# Antibody Fv variants against a bacterial plasmid stabilization protein

Target, a bacterial plasmid stabilization protein: MNWQVRYTKTFYKELAKIPEKVRQQIEEFAFGYTTKENPFGAGKVEKLKGYDDFYKVRFGSYRLGLRIDQENQVIEFRRVRHRQDIYRKFP

Starting Fv, numbered sequentially along each chain: VH: QVQLVQSGAEVKKPGASVKVSCKAFGYIFTNTTIHWVRQAPGQGLEWVGWIVLHYGYTNYAQKFQGRVTMTRDTSISTAYMELSRLRSDDTAVYYCARADPLTELFDIWGQGTMVTVSS VL: DIQMTQSPSSVSASVGDRVTIACRASESINNRLNWYQQRPGKAPQLLIYAASNLQSGVPSRFSGSGSGTDFTLTINSLQPEDFATYYCQQANVVSPTFGGGTKLEIK

Predicted starting complex, target first:
Amino acid sequence: MNWQVRYTKTFYKELAKIPEKVRQQIEEFAFGYTTKENPFGAGKVEKLKGYDDFYKVRFGSYRLGLRIDQENQVIEFRRVRHRQDIYRKFP
Amino acid sequence: QVQLVQSGAEVKKPGASVKVSCKAFGYIFTNTTIHWVRQAPGQGLEWVGWIVLHYGYTNYAQKFQGRVTMTRDTSISTAYMELSRLRSDDTAVYYCARADPLTELFDIWGQGTMVTVSS
Amino acid sequence: DIQMTQSPSSVSASVGDRVTIACRASESINNRLNWYQQRPGKAPQLLIYAASNLQSGVPSRFSGSGSGTDFTLTINSLQPEDFATYYCQQANVVSPTFGGGTKLEIK
């Protein structure tokens, strides 16, 4: 059973600007087969306080912003920014 | 039916660049990822990189970072791979392949483009 | 990178033989292993995906097995058209890698 994964245009644009070493880690999470099987399996996904379906994942100084619809098994990759900047525009 | 058709063979000198095209027929081009895989004469398959066709996001094998550029033109359903600063060990057949975004299966391959780099 | 090691590098067999080709990954890749057939002068063609599933149109004499690090491709009752090189490929990470290939020669 696999999750349906979606990626926003903003996510791709922001990801392309991330330094290579951190970017590779984010790419494995975002595009890797393991996430499509079970995004919660590694225990890295943290729910955002005050929101029902928004989550974050930490990669060094960077934060990945997700919307996760557990009922329909959909993960949407929305933003990826430095931790100092992410909450200006996410959710 | 569903197929990928690549540009013709190229002969280049060391230091030059080559741009190989890969045109898609019979399916919705932008819903897939294109991988580029090369094969030196008598050798095995070597992955070069992939491109998400809808947004143009790319991922390159470390070996080719700084020398390869993958692009696409969605209006003509065509992906491109450009390799610069060519060396003799870049002599190979270059394949494009469509990937299932879920399983990473290369289910449709182009016919291959021979790139020969000789002095 | 995940390194994929195939053995043997070549094998000679007769029509009707059973041939087994091995592929070993440098780390666990679960079942995320694909097999391709490449005939001389042609592009590779997908045979088996997710270790054991036959691609549409592939004859039932082909089968795949394995999980983790050790995988096999088996051809039962070898036919003349099976003369080709076979590659395994891991799909566990976003940067796929291929095995070195096994050339099958028919006596």
């Amino acid at each position: 059973m696999n999750w349906q994964v979606r990626y926003t245009k903003t996510f791709y644009k922001e990801l392309a600007k991330i330094p290579e070493k951190v970017r590779q880690q984010i790419e494995e999470f975002a595009f890797g087969y393991t996430t499509k099987e079970n995004p919660f399996g590694a225990g890295k996904v943290e729910k955002l306080k005050g929101y029902d379906d928004f989550y974050k994942v930490r990669f060094g100084s960077y934060r990945l912003g997700l919307r996760i619809d557990q009922e329909n098994q959909v993960i949407e990759f929305r933003r990826v920014r430095h931790r100092q900047d992410i909450y200006r525009k996410f959710p | 039916q569903v197929q990928l058709v690549q540009s013709g063979a190229e002969v280049k000198k060391p230091g030059a660049s080559v741009k190989v095209s890969c045109k898609a027929f019979g399916y919705i081009f932008t819903n897939t990822t294109i991988h580029w895989v090369r094969q030196a004469p008598g050798q095995g398959l070597e992955w070069v990189g992939w491109i998400v066709l809808h947004y143009g996001y790319t991922n390159y094998a470390q070996k080719f970072q700084g020398r390869v550029t993958m692009t696409r033109d969605t209006s003509i359903s065509t992906a491109y791979m450009e390799l610069s600063r060519l060396r003799s060990d870049d002599t190979a057949v270059y394949y494009c392949a469509r990937a299932d975004p879920l399983t990473e299966l290369f289910d449709i391959w182009g016919q291959g483009t021979m790139v020969t780099v000789s002095s | 990178d995940i390194q994929m090691t195939q053995s043997p590098s070549s094998v000679s067999a007769s029509v009707g033989d059973r041939v087994t080709i091995a592929c070993r990954a440098s780390e666990s890749i679960n079942n995320r292993l694909n097999w391709y057939q490449q005939r001389p002068g042609k592009a590779p063609q997908l045979l088996i995906y997710a270790a054991s599933n036959l691609q549409s149109g592939v004859p039932s004499r082909f089968s795949g097995s394995g999980s983790g690090t050790d995988f096999t491709l088996t051809i039962n009752s070898l036919q003349p058209e099976d003369f080709a090189t076979y590659y395994c490929q891991q799909a566990n990470v976003v940067s796929p890698t291929f095995g070195g290939g096994t050339k099958l020669e028919i006596k």

All structures and effects on binding described here were computed, not measured.

## 1. Heavy-chain Y55H and light-chain R32H

When heavy-chain Y55H and light-chain R32H were introduced, the predicted complex was weaker. Y55 in CDR-H2 had rested against target K9 and Y12, while R32 in CDR-L1 had touched target Y33 and formed a salt bridge with E37. The candidate could not be placed reliably, so its contacts were unknown. The shorter, mostly neutral histidine may have suited either site poorly, but the two effects could not be separated. The starting design remained the incumbent.

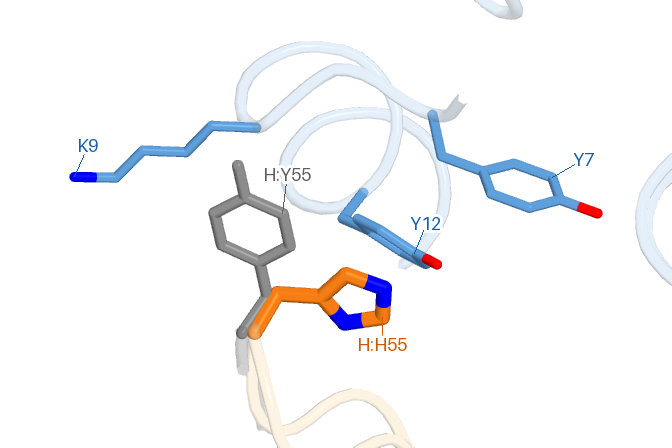
Heavy-chain Y55H overlaid on the earlier pose, with the old side chain gray, the new one orange, and target Y7, K9 and Y12 blue. Here and below, any dashes link polar atoms that lie close in one sampled model; a bond that most other predictions lack is treated as absent in the text.

## 2. Heavy-chain E104R

Against the target, the heavy-chain E104R candidate was predicted to perform better than the incumbent. The CDR-H3 glutamate had only grazed target F31 and K36, whereas arginine hydrogen-bonded to the F31 backbone. Nearby, heavy-chain L102 gained contact with target V5 and F31, and the heavy-chain T103 backbone bonded to target Y33. Arginine can donate a hydrogen bond to a backbone carbonyl, which may have settled the loop against the target. The mutation was kept.

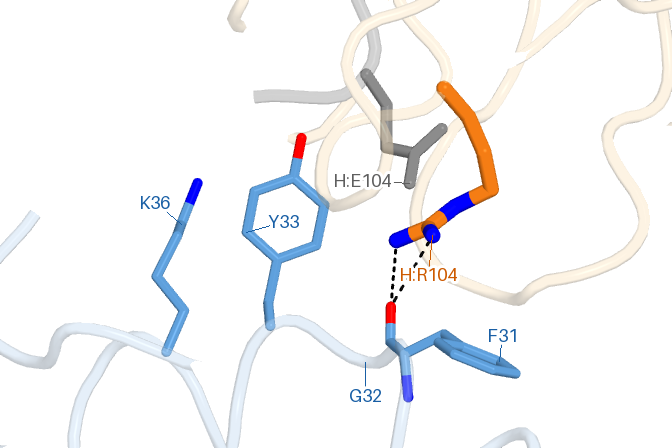
Heavy-chain E104R with target F31, G32, Y33 and K36.

## 3. Light-chain V94R

Light-chain V94R, placed in the incumbent, seemed highly unfavorable to predicted binding. This CDR-L3 valine had nestled against target E27, E28 and F31, with its backbone hydrogen-bonded to E28. No dependable binding arrangement emerged for the candidate. Despite the acidic neighbors, the site probably lacked room for so long a side chain. Valine stayed.

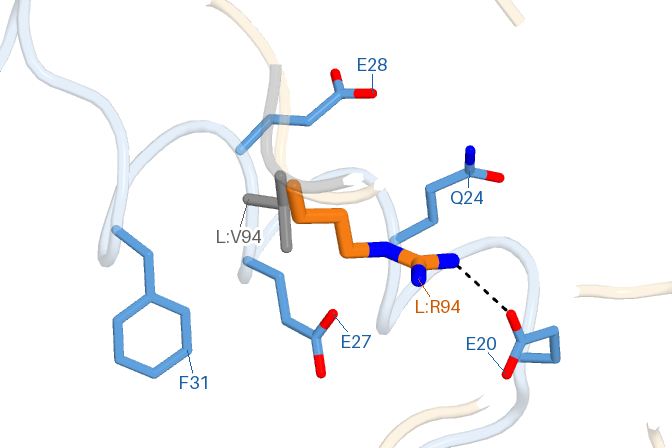
Light-chain V94R with target E20, Q24, E27, E28 and F31.

## 4. Heavy-chain N59G

Checked in silico, heavy-chain N59G looked like a wash. The CDR-H2 asparagine had hydrogen-bonded to target E27, and glycine made no lasting contact. That bond apparently added little, perhaps because heavy-chain Y57 also bonded to E27. The mutation was not carried forward.

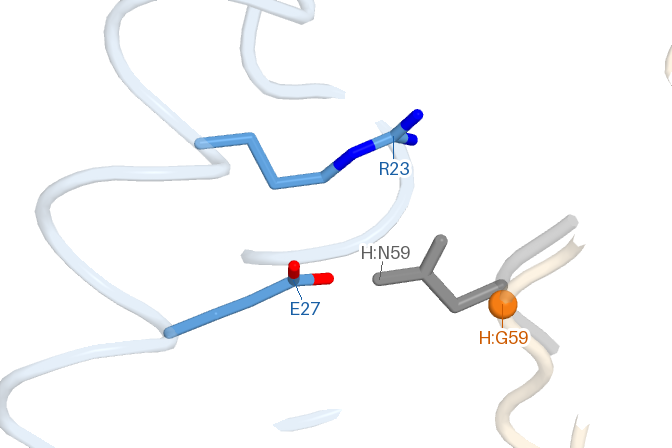
Heavy-chain N59G with target R23 and E27.

## 5. Heavy-chain R104M

The computed effect of heavy-chain R104M on binding, judged against the incumbent, was a large reduction. Arginine had bonded to the backbone of target F31, and with methionine the Fv's position on the target became uncertain. Methionine is long and flexible but cannot donate that hydrogen bond, which suggested that arginine's charged, polar tip mattered more than reach alone. Arginine was retained.

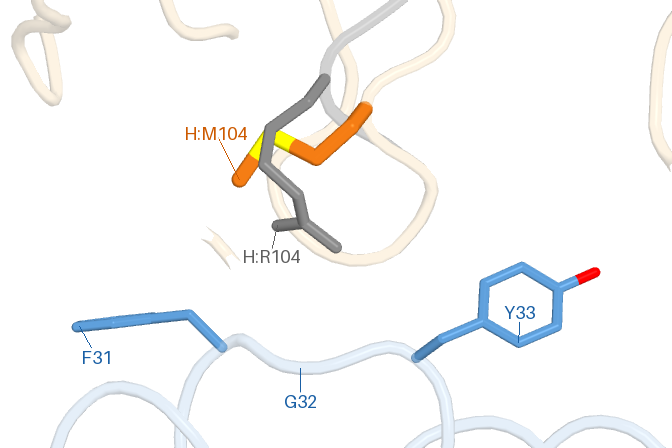
Heavy-chain R104M with target F31, G32 and Y33.

## 6. Heavy-chain Y55L

When heavy-chain Y55L was introduced, the modelled complex was much weaker. Tyrosine had lain against target T8, K9 and Y12, and leucine kept K9 and Y12 but lost T8. That modest change did not fully explain so large a drop, though a broad phenol ring may cover this surface better than a branched aliphatic group. The incumbent stood.

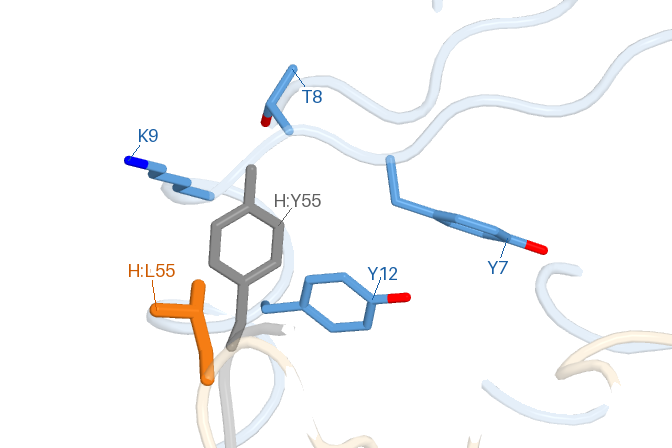
Heavy-chain Y55L with target Y7, T8, K9 and Y12.

## 7. Light-chain V93R and S95R

The candidate carrying light-chain V93R and S95R was predicted to outperform the incumbent. In CDR-L3, R93 leaned on target E28 as valine had. S95 had lacked a stable contact, whereas R95 formed a salt bridge with target E20 and touched Q24. Between them, light-chain V94 lost its contact with target E27. Added positive charge plausibly suited this acidic stretch of helix, although neither mutation was introduced alone. Both were carried forward.

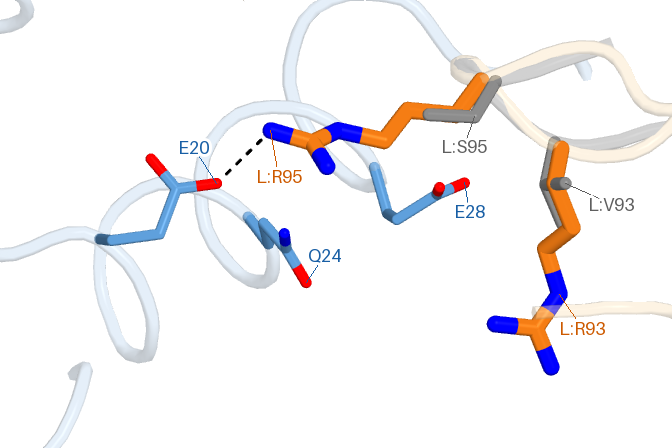
Light-chain V93R and S95R with target E20, Q24 and E28.

## 8. Heavy-chain P101I

Placed in the incumbent, heavy-chain P101I appeared favorable to computed binding. The CDR-H3 proline had made no persistent contact in that design, while isoleucine fitted against target Y7 and F31. Its branched, nonpolar side chain probably filled space beside these aromatic rings. This candidate became the incumbent.

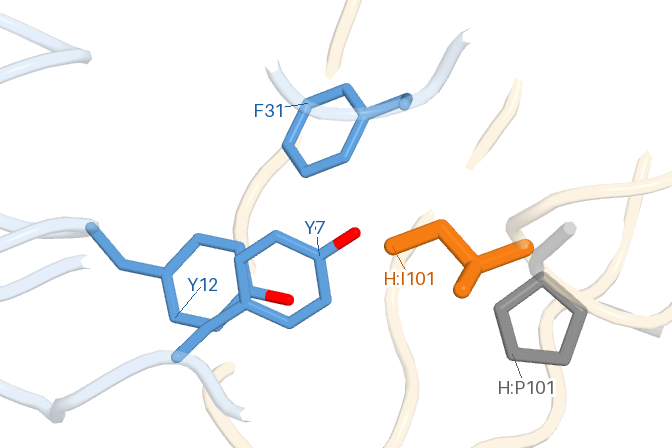
Heavy-chain P101I with target Y7, Y12 and F31.

## 9. Light-chain V94S

In silico, light-chain V94S looked like a downgrade. Valine had sat against target E28 and F31. Serine preserved the backbone hydrogen bond to E28, added a side-chain bond to it and touched target E27, but gave up valine's packing. The new polar interaction apparently did not repay the lost nonpolar contact. Together with V94R, this pointed to a compact hydrophobic residue here, and valine was kept.

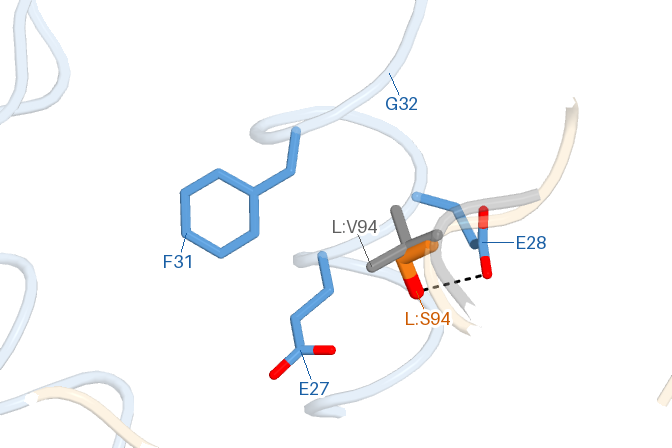
Light-chain V94S with target E27, E28, F31 and G32.

## 10. Heavy-chain T32D

The predicted effect of heavy-chain T32D on binding was an improvement over the incumbent. Neither threonine nor aspartate at this CDR-H1 position made consistent contact with the target, so the contacts did not explain the gain. An effect on loop shape or longer-range electrostatics was possible. The mutation was adopted.

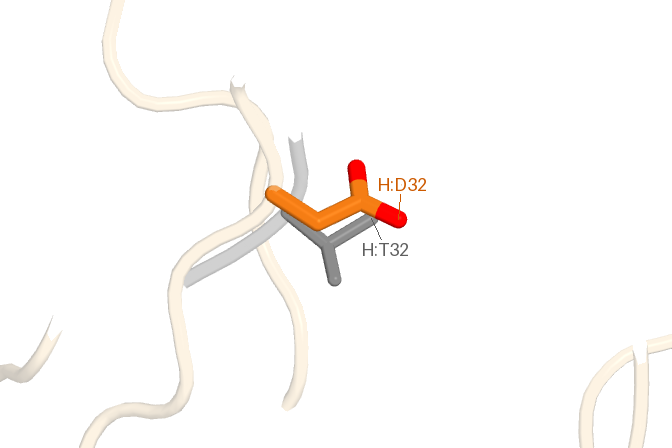
Heavy-chain T32D, with no target residue near enough to be drawn.

## 11. Light-chain R95H

When light-chain R95H was introduced, the predicted complex was about as tight as before. Arginine's salt bridge with target E20 disappeared, and histidine found no regular partner on the target. The bridge therefore seemed dispensable in this background, a reason not to credit it alone for the gain in candidate 7. The incumbent kept R95.

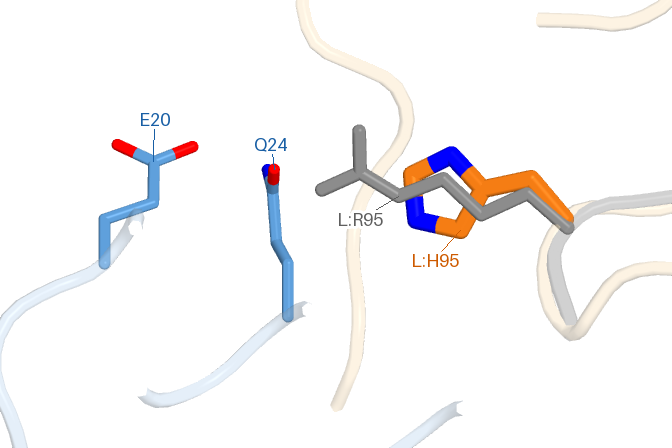
Light-chain R95H with target E20 and Q24.

## 12. Heavy-chain Y55F and I101A

Against the target, the candidate with heavy-chain Y55F and I101A was computed to perform worse than the incumbent. Phenylalanine maintained tyrosine's contacts with target K9 and Y12. Alanine, however, only brushed target F31, where isoleucine had engaged both Y7 and F31. Lost packing at position 101 was a plausible cause, but a cost from removing the tyrosine hydroxyl could not be excluded. Neither mutation was kept.

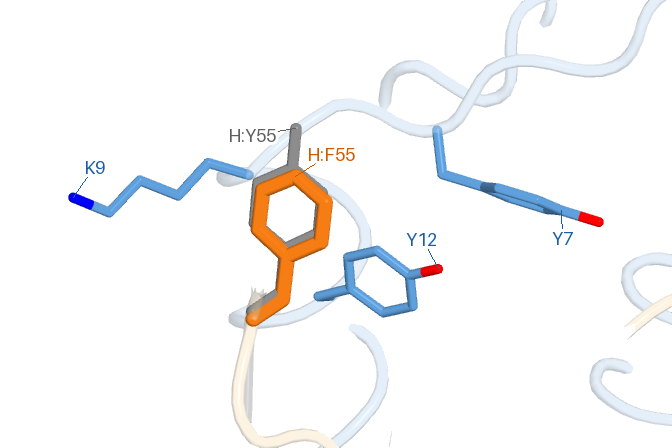
Heavy-chain Y55F with target Y7, K9 and Y12.

## 13. Heavy-chain Y57M

Heavy-chain Y57M, set into the incumbent, seemed strongly unfavorable to modelled binding. The CDR-H2 tyrosine had spanned target Y12, L15, A16 and E27 and hydrogen-bonded to E27. Methionine lost that bond and the A16 contact. Elsewhere, heavy-chain W50 lost contact with target F31, heavy-chain N31 switched its hydrogen bond from the target V5 backbone to Y12, and the heavy-chain T58 backbone gained a bond to target R23. The rigid ring and its hydroxyl may thus have helped align the wider interface. Tyrosine stayed.

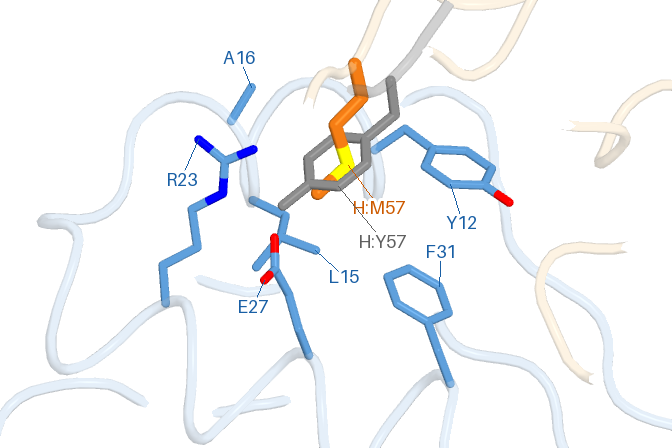
Heavy-chain Y57M with target Y12, L15, A16, R23, E27 and F31.

## 14. Light-chain N30W

Checked computationally, light-chain N30W looked like neither an upgrade nor a downgrade. Asparagine at this CDR-L1 position had no sustained contact with the target, and the much larger tryptophan gained none. The position probably lay too far toward the rim for bulk to matter. The mutation was left out.

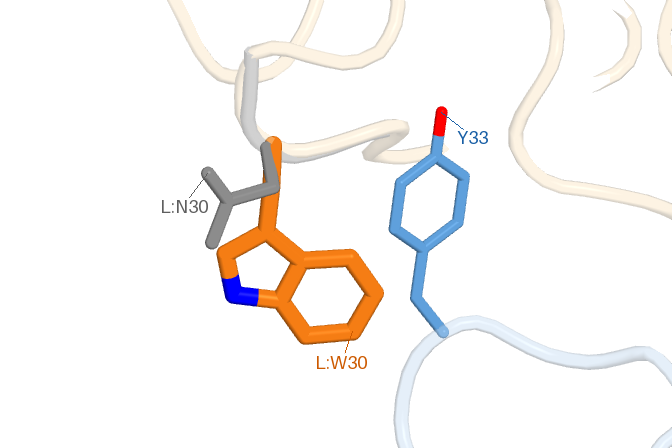
Light-chain N30W with target Y33.

## 15. Heavy-chain I101W

Judged against the incumbent, the effect of heavy-chain I101W was a steep reduction in predicted binding. Isoleucine had met target Y7 and F31. Tryptophan lay against V5, Y7 and K36 instead, with a backbone hydrogen bond to K36. Heavy-chain L102 traded its packing against target V5 and F31 for a backbone bond to K36, and light-chain V94 lost contact with target E27. Heavy-chain R104 now touched target Y33 but sat close to the similarly charged K36. The bulky indole likely pushed CDR-H3 out of its hydrophobic fit, and isoleucine was retained.

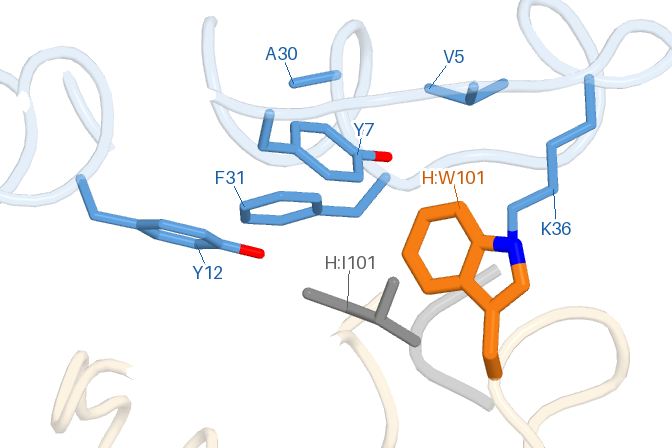
Heavy-chain I101W with target V5, Y7, Y12, A30, F31 and K36.

## 16. Light-chain N92G

When light-chain N92G was introduced, the computed strength of the complex was essentially no different. Asparagine and glycine at this CDR-L3 position both only skimmed target E28 and Y33, so the side chain seemed to contribute little. The incumbent was unchanged.

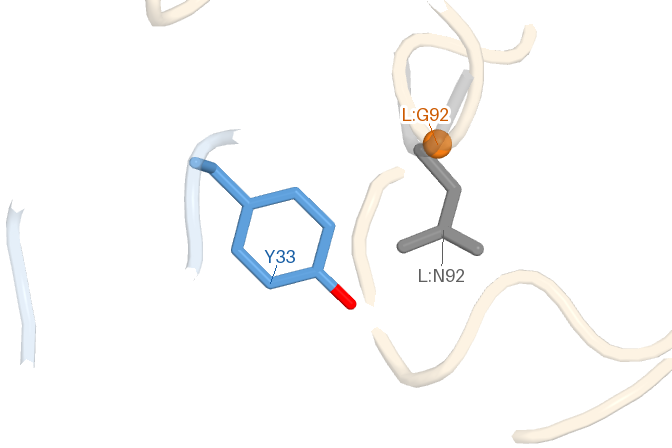
Light-chain N92G with target Y33.

## 17. Heavy-chain L102N

The heavy-chain L102N candidate was predicted to perform on par with the incumbent. Leucine had made nonpolar contact with target V5 and F31. Asparagine instead hydrogen-bonded to target Y7 and the F31 backbone and rested against K36. The polar contacts may have roughly offset the lost packing. The mutation was not taken up.

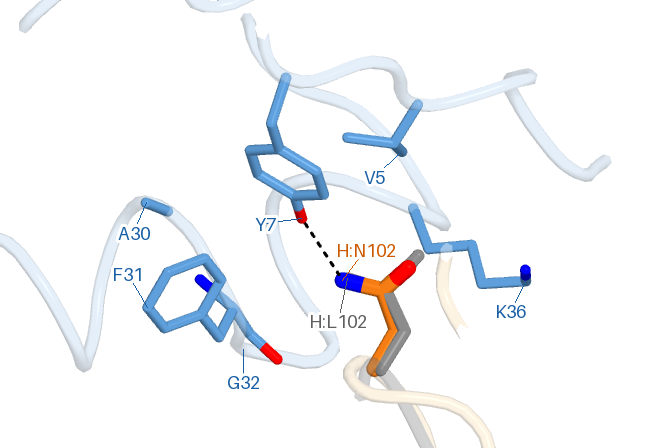
Heavy-chain L102N with target V5, Y7, A30, F31, G32 and K36.

## The best design and what the predictions favored

Candidate 10 was the best overall, with far better predicted binding than the start and a confidently modelled interface. It carried heavy-chain T32D, P101I and E104R, and light-chain V93R and S95R.

Final Fv: VH: QVQLVQSGAEVKKPGASVKVSCKAFGYIFTNDTIHWVRQAPGQGLEWVGWIVLHYGYTNYAQKFQGRVTMTRDTSISTAYMELSRLRSDDTAVYYCARADILTRLFDIWGQGTMVTVSS VL: DIQMTQSPSSVSASVGDRVTIACRASESINNRLNWYQQRPGKAPQLLIYAASNLQSGVPSRFSGSGSGTDFTLTINSLQPEDFATYYCQQANRVRPTFGGGTKLEIK

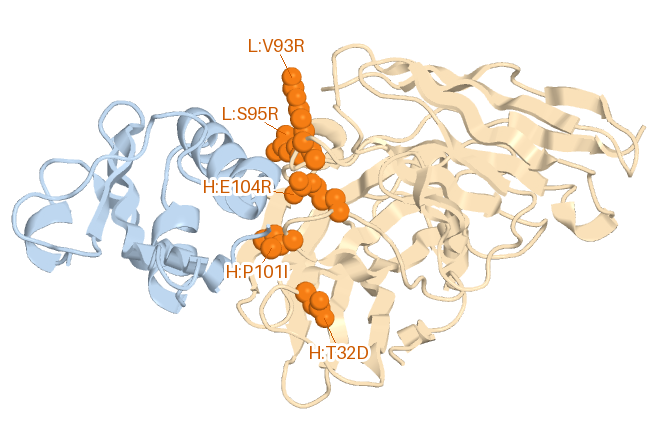
The final complex, with the target pale blue, the binder pale orange and the side chains that differ from the start as orange spheres.

The predictions favored a binder that surrounded target F31 and covered the surface around Y7 and Y12. In heavy-chain CDR-H3, that meant a medium-sized hydrophobic residue at 101 and an arginine at 104 bonded to the target backbone. In CDR-H2, they favored tyrosines at 55 and 57, the latter hydrogen-bonded to target E27. Heavy-chain W50 and V52 also lined this surface but were never varied, and aspartate at heavy-chain 32 helped for reasons the contacts left open.

On the light chain, the predictions favored a compact, nonpolar valine at 94, flanked by arginines facing the target's acidic helix, although R95 was replaceable by histidine. Heavy-chain 59 and 102 and light-chain 30 and 92 also tolerated the substitutions tried. The changes to avoid were aliphatic replacements for heavy-chain Y55 or Y57, excess bulk at heavy-chain 101, loss of the hydrogen-bond donor at heavy-chain 104, and a long charged or small polar residue at light-chain 94.